User: A tyrosine on one of my target's helices offers both an aromatic face and a hydroxyl to a binder. The protein is a PadR family transcriptional regulator from Methanocella sp. CWC-04, possibly just one domain of it, and the binder is a 65-residue minibinder.

Target: MTISQSKGLYIHNHTIYLCSICTYNEYVYCVSDKTSKHVDNWIRQLKKGSMKLSILSLLNGGDMYGYELIREMKTKTEGCISYNESNTYPALHSVEEEGLVTCYMKTNREGLPPRKYYQITEKGNRILRNMLHEWRKYVIAIDGILDIKNEKRP

Starting design: MKVLETEEDRERGEKIRKYIKENYGVELTDEELEEVFIYLFSFHGPDPAKSKELIEEALRYLKKL

Modelled complex:
Amino acid sequence: MTISQSKGLYIHNHTIYLCSICTYNEYVYCVSDKTSKHVDNWIRQLKKGSMKLSILSLLNGGDMYGYELIREMKTKTEGCISYNESNTYPALHSVEEEGLVTCYMKTNREGLPPRKYYQITEKGNRILRNMLHEWRKYVIAIDGILDIKNEKRP
Amino acid sequence: MKVLETEEDRERGEKIRKYIKENYGVELTDEELEEVFIYLFSFHGPDPAKSKELIEEALRYLKKL
């Protein structure tokens, strides 16, 4: 069970309860309800800070081209986080320059333009494991300040 | 995986199709449009104003330029 699949946002009688992690298909409520400019800016910063972790984690599951990667991020976050080429490609270029991923061109069929695939490197895999370790520690530490219990909700 | 399924992506794809027809006289099949879209997306996104050189490159792969 991944953290992305078992978090508790609950709807009873169409009343929205903000969850700590979006686990319902009511992500439109999570993102759009009562959102202010300050919260939008804060969410944007959180996305920037977690983009490399998200990219490496997905590529650890298999090679992907850019459009595919962005679509998978949208799907796994159930649309709660806005992903597009403008906010994702800077991080893709960064991880490529750092040697955490490599890329190659592959054609689906002769006579068609090739696709640019990304592949996590061994260095990228080691960095991903360290980032996951630090992420888990960070969440637990911050939950202590927020007074949030680390439990799953069905 | 279907590439041009969302309303936003369908609109972006049709803009590319229209641009190519108007500027190069080329009609793309749906498969060709999808692969051109993916190609453009790999570098700058599927905005014709930002992607003229990439569009021409994709059309050369298709042997249509």
């Amino acid at each position: 069970m991944t953290i992305s699949q078992s978090k508790g946002l609950y709807i009873h009688n169409h009343t929205i309860y903000l969850c700590s992690i979006c686990t319902y298909n009511e992500y439109v409520y999570c993102v759009s309800d009562k959102t202010s400019k300050h919260v939008d800016n804060w969410i944007r910063q959180l996305k920037k800070g977690s983009m490399k972790l998200s990219i490496l984690s997905l590529l650890n599951g298999g090679d992907m081209y850019g459009y595919e990667l962005i679509r998978e991020m949208k799907t796994k976050t159930e649309g709660c986080i806005s992903y597009n080429e403008s906010n994702t490609y800077p991080a893709l270029h960064s991880v490529e320059e750092e040697g955490l991923v490599t890329c190659y061109m592959k054609t689906n069929r002769e006579g068609l333009p090739p696709r640019k695939y990304y592949q996590i490197t061994e260095k990228g895999n080691r960095i991903l494991r360290n980032m996951l370790h630090e992420w888990r520690k960070y969440v637990i530490a911050i939950d202590g300040i927020l007074d949030i219990k680390n439990e799953k909700r069905p | 995986m279907k590439v041009l399924e969302t309303e936003e992506d369908r609109e972006r794809g049709e803009k590319i199709r229209k641009y190519i027809k108007e500027n190069y006289g080329v009609e793309l099949t749906d498969e060709e449009l999808e692969e051109v879209f993916i190609y453009l997306f790999s570098f700058h996104g599927p905005d014709p104003a930002k992607s003229k050189e990439l569009i021409e490159e994709a059309l050369r792969y298709l042997k249509k330029l």

How do they meet?

Expert: All structures and binding effects here are inferred by computation, and none is measured. That tyrosine is the target's Y67, contacted by binder M1, V3, D9, F37 and F41. The binder's second and third helices also cover the target's loop around P113. Every residue I mention from Y65 upward belongs to the target, and lower numbers belong to the binder.

User: What does K2R/S42G do?

Expert: Predicted affinity is about unchanged. In the binder's opening loop, K2 makes a backbone hydrogen bond to target R71, which R2 only grazes. Position 42, in the second helix, barely reaches Y89 and K116 as either serine or glycine. The starting design remains the running best.

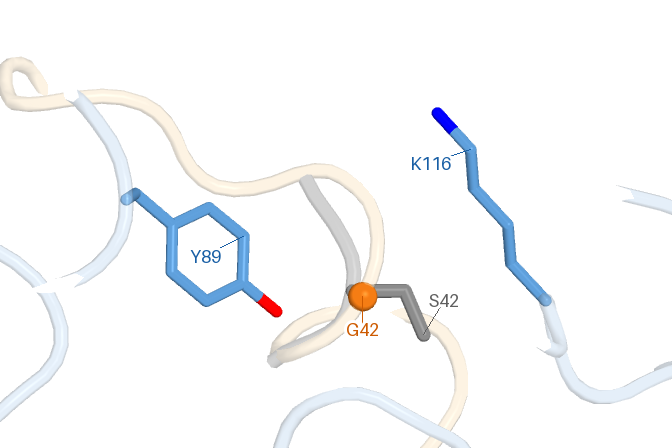
S42G near Y89 and K116, with the old side chain gray, the new one orange and target residues blue. Each close-up shows one of several predicted models, with close polar atoms joined by dashes; the text counts only contacts that most of the models share.

User: And R12Y/F37M/S42I/Y61H?

Expert: This candidate is a far poorer predicted binder. It has no reliable pose, so only the old contacts offer clues: R12 pairs with target E85, F37 rests against Y67, and Y61 covers P113 and P114. Losing a charge and reshaping these surfaces could all contribute.

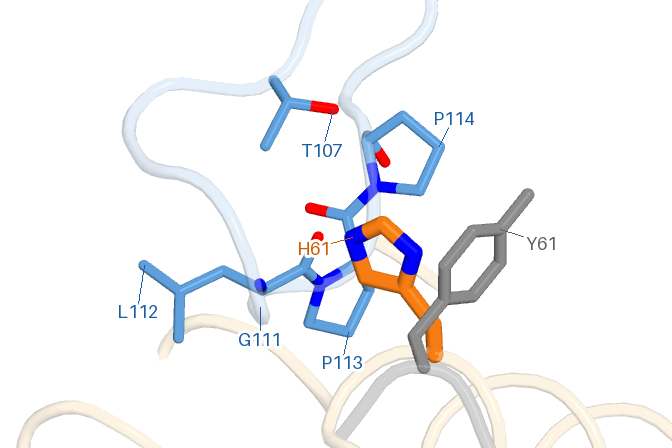
Y61H overlaid on the earlier pose, beside target L112, P113 and P114.

User: How about M1Y/D9K/R12K/E35Y?

Expert: Expected affinity drops sharply, and again no placement is trustworthy. D9K removes the carboxylate that hydrogen-bonds to target Y67, while E35Y removes the one engaging N108 and R115. Those losses seem more suspect than R12K, which keeps its charge, but nothing separates them.

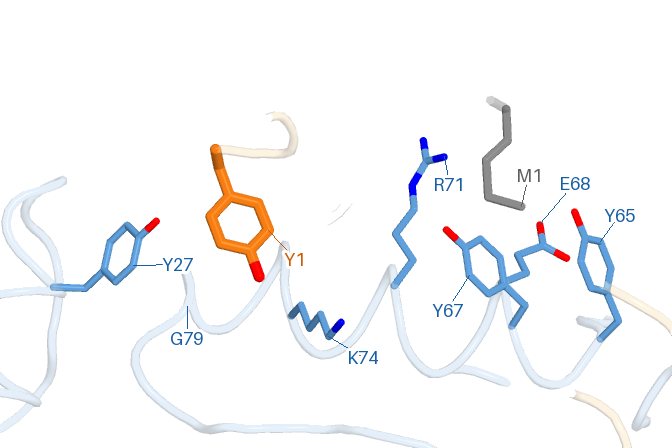
M1Y overlaid on the earlier pose, near target Y65, Y67, E68 and R71.

User: What happens with E31A/V36I/Y39R/F41I?

Expert: These second-helix changes are expected to reduce affinity. F41 nestles among target G66, Y67, I70, E85 and Y89, whereas the smaller isoleucine reaches only Y67 and E85. R39 skims the prolines that Y39 covers, so lost aromatic packing is a plausible cause. A31 also gives up the salt bridge to R109, though binder E34 and E35 take it over.

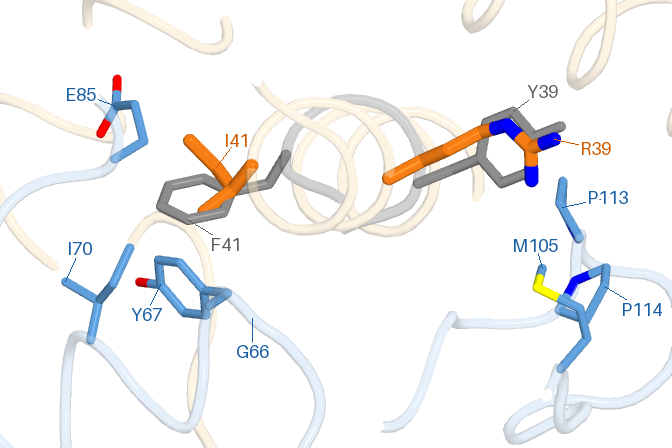
F41I and Y39R, with target Y67, I70, E85, P113 and P114.

User: And M1K/R12T/E35K/V36I?

Expert: The result is a much poorer predicted binder, without a dependable pose. Threonine cannot replace R12's salt bridge to target E85, and E35K puts a positive charge where an acid pairs with R115. Either could disrupt the interface.

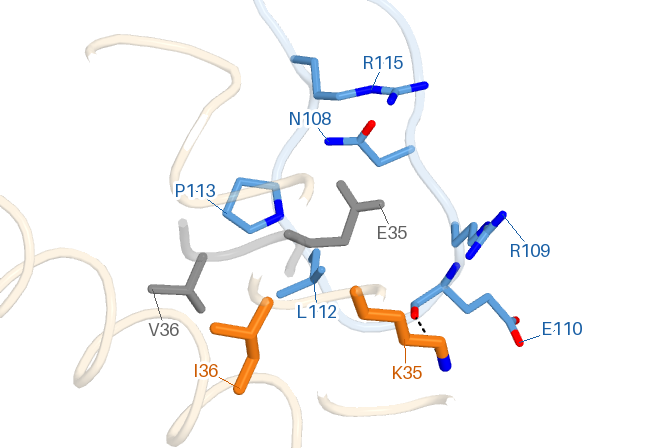
E35K and V36I, with target N108, R109, L112 and R115.

User: What about K2Y/Y39L?

Expert: The pair is expected to reduce affinity. Y2 loses the backbone bond to target R71, and L39 only brushes P113 and P114. Flat aromatic rings stack well on proline, which may explain why both candidates replacing Y39 fare worse, although neither changes it alone.

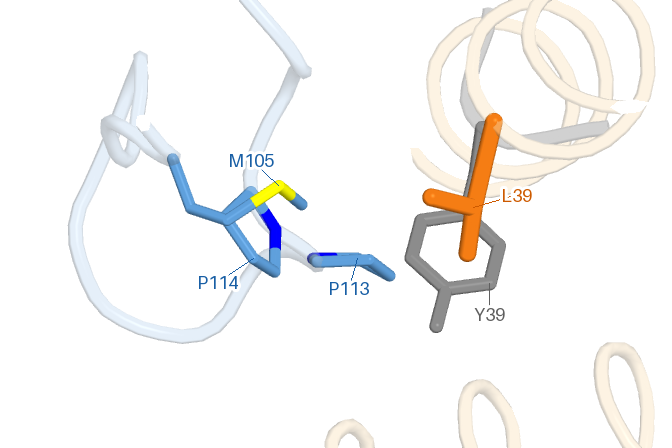
Y39L beside target M105, P113 and P114.

User: How does M1N/S42Q/L62M fare?

Expert: It is neither a better nor a poorer predicted binder. N1 abandons methionine's packing around target Y67, while Q42 adds hydrogen bonds to the backbone of P114 and K116. In the third helix, M62 covers L112 and P113 as leucine does. Gains and losses may cancel, and the starting design stays the running best.

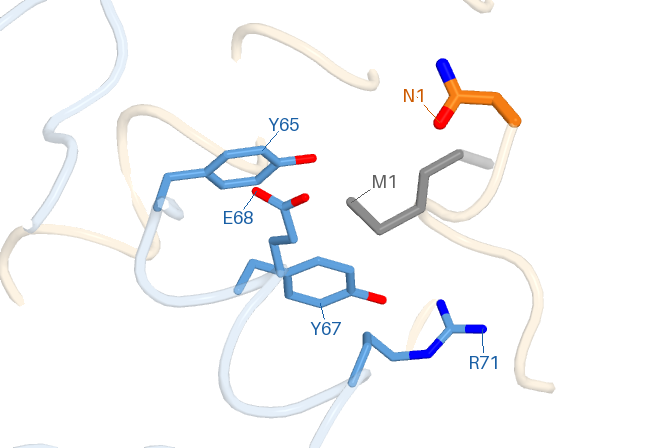
M1N near target Y65, Y67, E68 and R71.

User: And D9F/R12N/I38V/F43L?

Expert: This is expected to reduce affinity greatly, leaving no credible pose. The first helix loses the side chains that bond to target Y67 and E85, and valine shortens a residue lying against Y65 and R115. Any of these might be responsible.

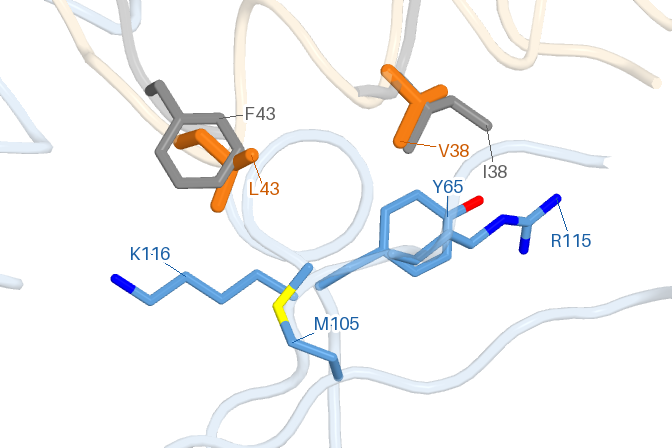
I38V and F43L overlaid on the earlier pose, with target Y65, M105, R115 and K116.

User: What does H44G/L62M do?

Expert: It is expected to enhance affinity and becomes the running best. Loop position 44 has no stable target contact before or after, and M62 keeps leucine's partners. Elsewhere, binder F43 settles against M105 and K116, and E31 against L112. Glycine may let the loop relax, but that is an inference, and L62M could contribute too.

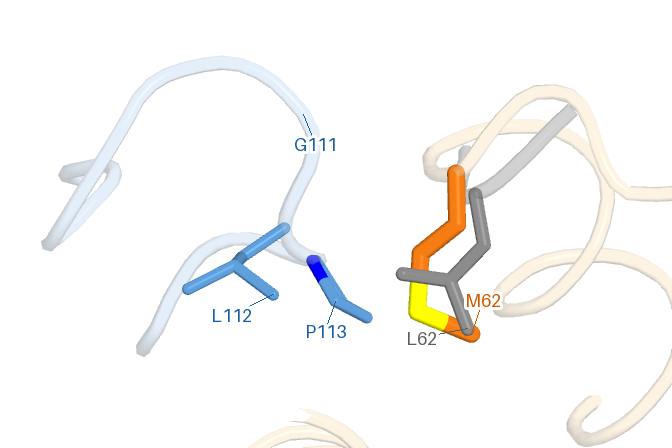
L62M beside target G111, L112 and P113.

User: From there, what about M1I/I38D?

Expert: That makes a poorer predicted binder. D38 hydrogen-bonds to target Y89 and the backbone of Y67, but the pose shifts, binder V3 and D9 lose Y67, and I1 makes no lasting contact. Burying a charge where isoleucine sits may cost more than the new bonds repay.

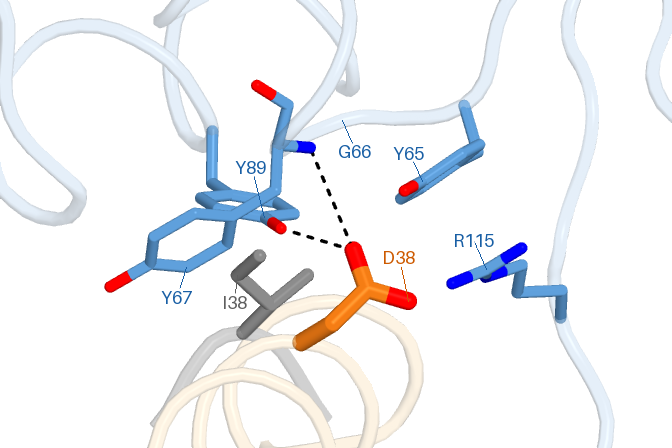
I38D with the old binder overlaid on the new pose, among target Y65, Y67, Y89 and R115.

User: And E31W/F43E?

Expert: Predicted affinity falls. Tryptophan lies against target R109 but cannot keep glutamate's salt bridge, and it loses L112. E43 lets go of M105 and K116, consistent with a charged group being a poor partner for methionine's nonpolar side chain.

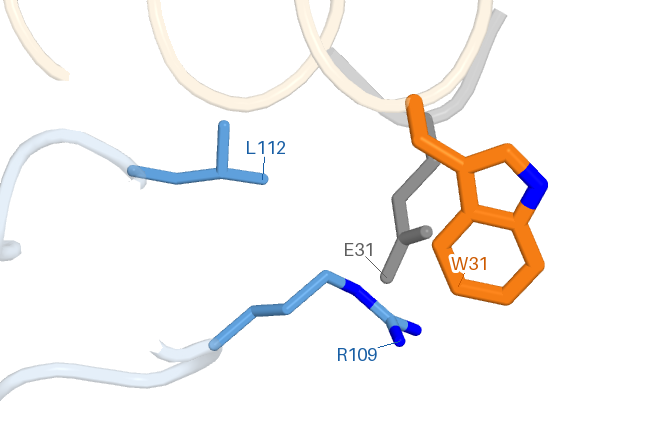
E31W beside target R109 and L112.

User: How about D9M/M62F?

Expert: This candidate is a far poorer predicted binder. M9 still touches target Y67 but loses the hydrogen bond. F62 adds G111 to its contacts, yet binder E35 loses its bond to N108 and F37 leaves Y67. The missing polar anchor or the bulkier ring could be unsettling the fit.

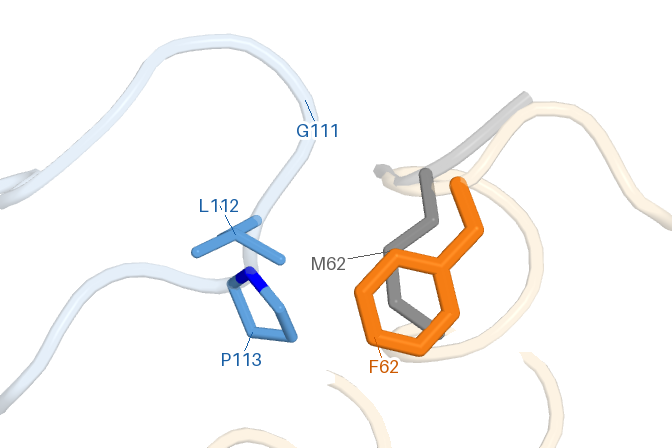
M62F against target G111, L112 and P113.

User: What comes of E27D/D30E/P46L?

Expert: A better predicted binder, and the new running best. Positions 27 and 30 stay acidic and make no consistent target contact, while loop position 46 only grazes E85 as proline or leucine. The contacts do not explain the gain.

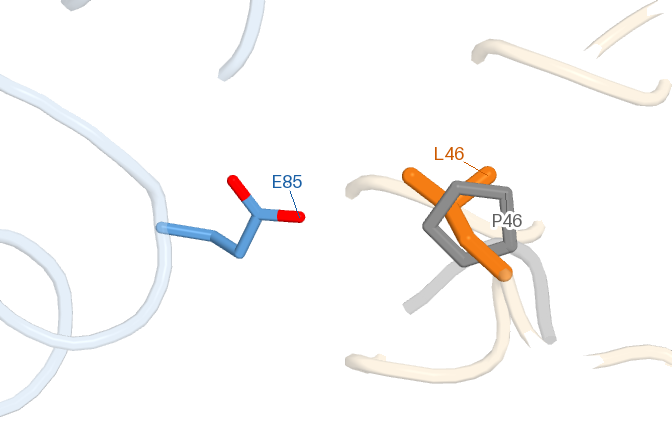
P46L near target E85.

User: And L4G/R12K/S42G/A49S?

Expert: Together they are expected to enhance affinity, so this becomes the running best. K12 keeps the salt bridge to target E85 and adds a hydrogen bond to S86, while G42 bonds through its backbone to K116. S49 stays out of contact. The opening loop rearranges, perhaps freed by G4: binder M1 withdraws and E5 settles on Y67 and I70, pairing with R71 and K74. R12K and S42G also appear in earlier candidates that do not improve, so the credit belongs to the combination.

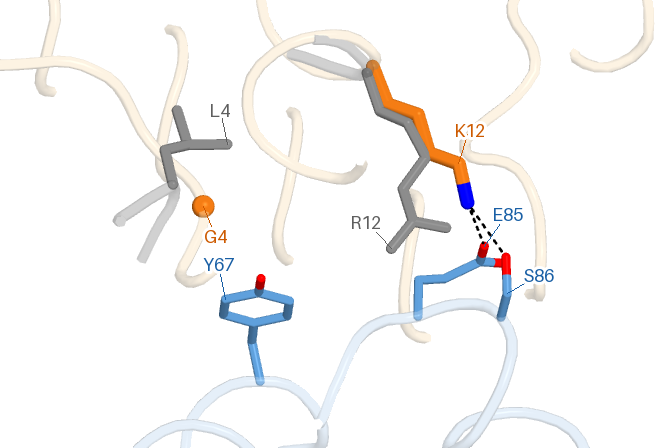
R12K and L4G with the old binder overlaid on the new pose, near target Y67, E85 and S86.

User: What about G4S/T6N/G44N?

Expert: These loop changes are expected to reduce affinity. N6 touches target R71 where T6 touches N84, and N44 leans on Y89. Binder E5, though unchanged, loses Y67 and I70. Its placement may depend on the flexibility or shape of its neighbours.

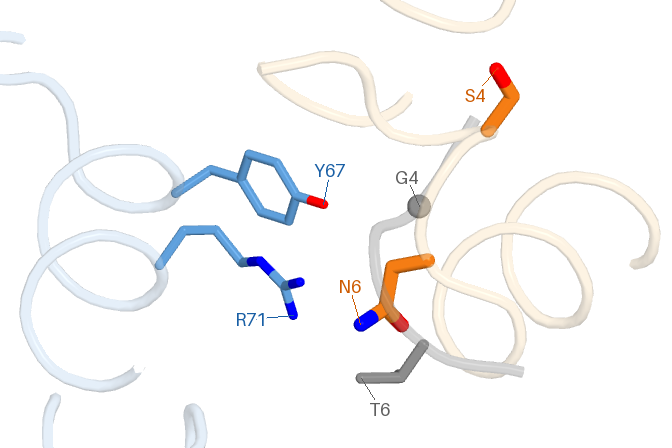
T6N and G4S with the old binder overlaid on the new pose, near target Y67 and R71.

User: And E5S/F43M?

Expert: Expected affinity is much lower. Short, neutral serine loses E5's salt bridges to target R71 and K74 and hardly reaches Y67. Binder E8 also loses its hydrogen bonds to N84 and S86, suggesting that the whole segment loosens. M43, meanwhile, only skims M105.

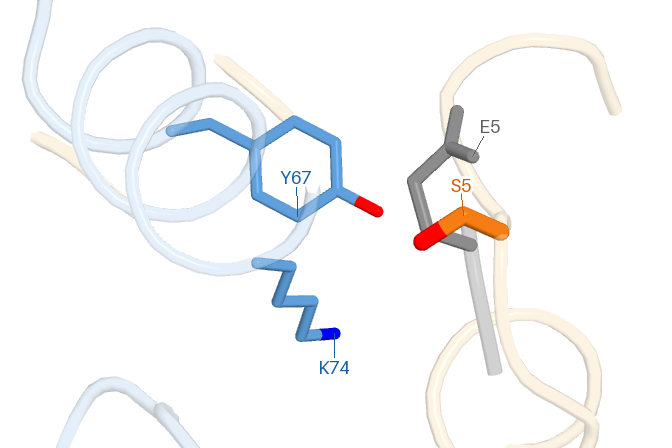
E5S with the old binder overlaid on the new pose, beside target Y67 and K74.

User: How does E35Q/F41Y/F43H/Y61F do?

Expert: It is a far poorer predicted binder. Q35 trades the salt bridge to target R115 for a hydrogen bond and loses N108. Y41 no longer contacts G66 or L92, perhaps because its hydroxyl suits that pocket badly. H43 leaves M105, and binder E5 loses Y67 and I70. F61 retains both prolines, making it the least obvious suspect.

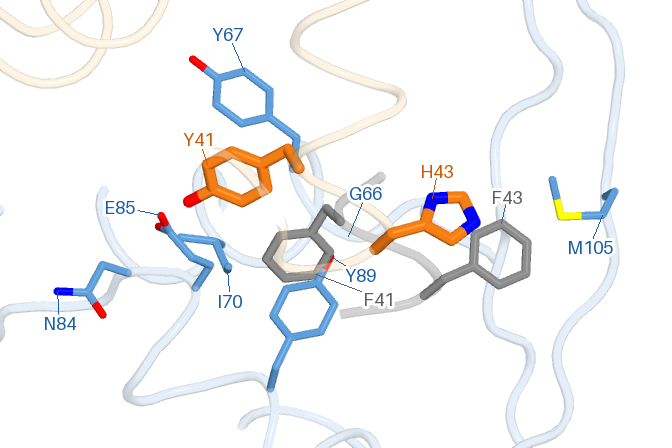
F41Y and F43H, with target G66, Y67, I70, Y89 and M105.

User: What about E5K/T6V/L46F/A58I?

Expert: The set is expected to reduce affinity steeply. K5 brings a positive charge toward target R71 and K74, and keeps only a glancing contact with K74, so repulsion is plausible. V6 loses N84 and F46 loses the packing L46 now makes on E85, while I58 stays on P113.

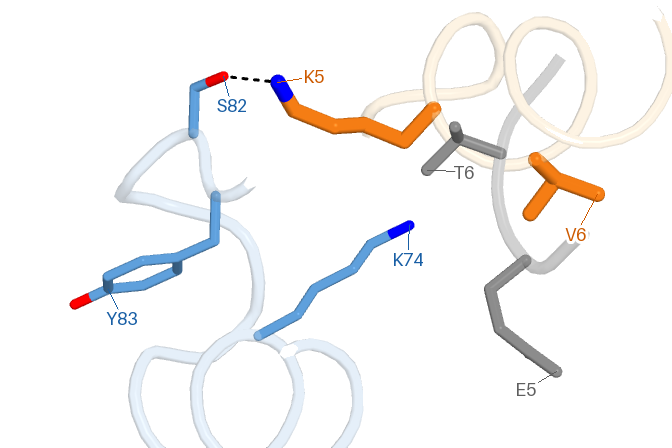
E5K and T6V with the old binder overlaid on the new pose, near target K74, S82 and Y83.

User: And F43A/M62S?

Expert: Here too the candidate is a much poorer predicted binder. Alanine no longer reaches target M105, and serine swaps methionine's packing on L112 and P113 for a hydrogen bond to the G111 backbone. Binder E5 also slips off Y67 and I70. The lost nonpolar coverage probably outweighs the new bond.

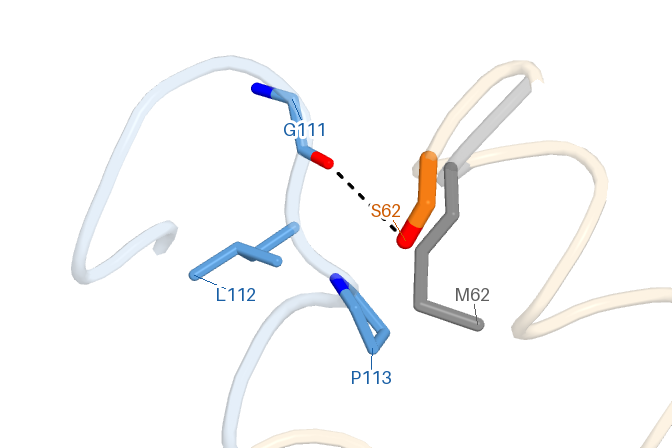
M62S beside target G111, L112 and P113.

User: Which design comes out best overall?

Expert: The one combining H44G/L62M, E27D/D30E/P46L and L4G/R12K/S42G/A49S. It is a far better predicted binder than the starting design, and its interface is modelled with confidence.

Final design: MKVGETEEDREKGEKIRKYIKENYGVDLTEEELEEVFIYLFGFGGLDPSKSKELIEEALRYMKKL

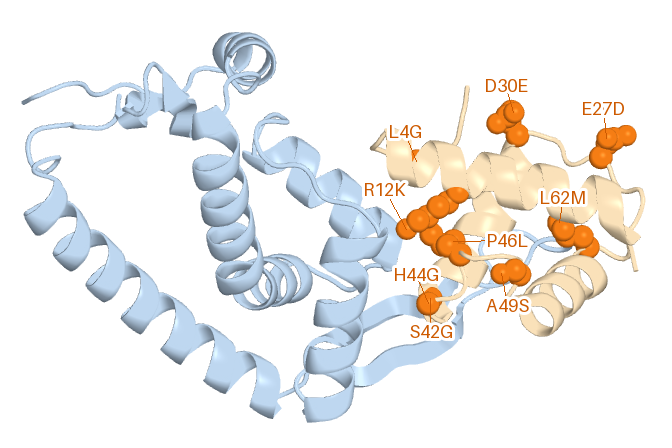
The whole final complex, with the target pale blue, the binder pale orange and side chains that differ from the start as orange spheres.

User: So what does this target want from a binder?

Expert: The predictions favor a nonpolar core edged by matched charges, though changes always come in groups here, so each preference is an inference. At the core, binder F41 fills the pocket around target G66, Y67, I70, Y89 and L92, flanked by nonpolar F37 and I38. Aromatic Y39 and Y61 cover the target's prolines, F43 meets M105, and methionine or leucine at 62 covers L112 and P113.

Around the edge, they favor acids at binder position 5 for R71 and K74, at 31 for R109, and at 35 for N108 and R115. D9 supplies a hydrogen bond to Y67, and a positive residue at 12 pairs with E85. Glycines at 4, 42 and 44 accompany the gains, possibly by letting the backbone settle.

The predictions argue against neutralizing or reversing those charges, putting a charge at 38 or 43, and replacing F41 or F43. They also disfavor trading nonpolar packing for a new hydrogen bond, or disturbing the loop that positions E5.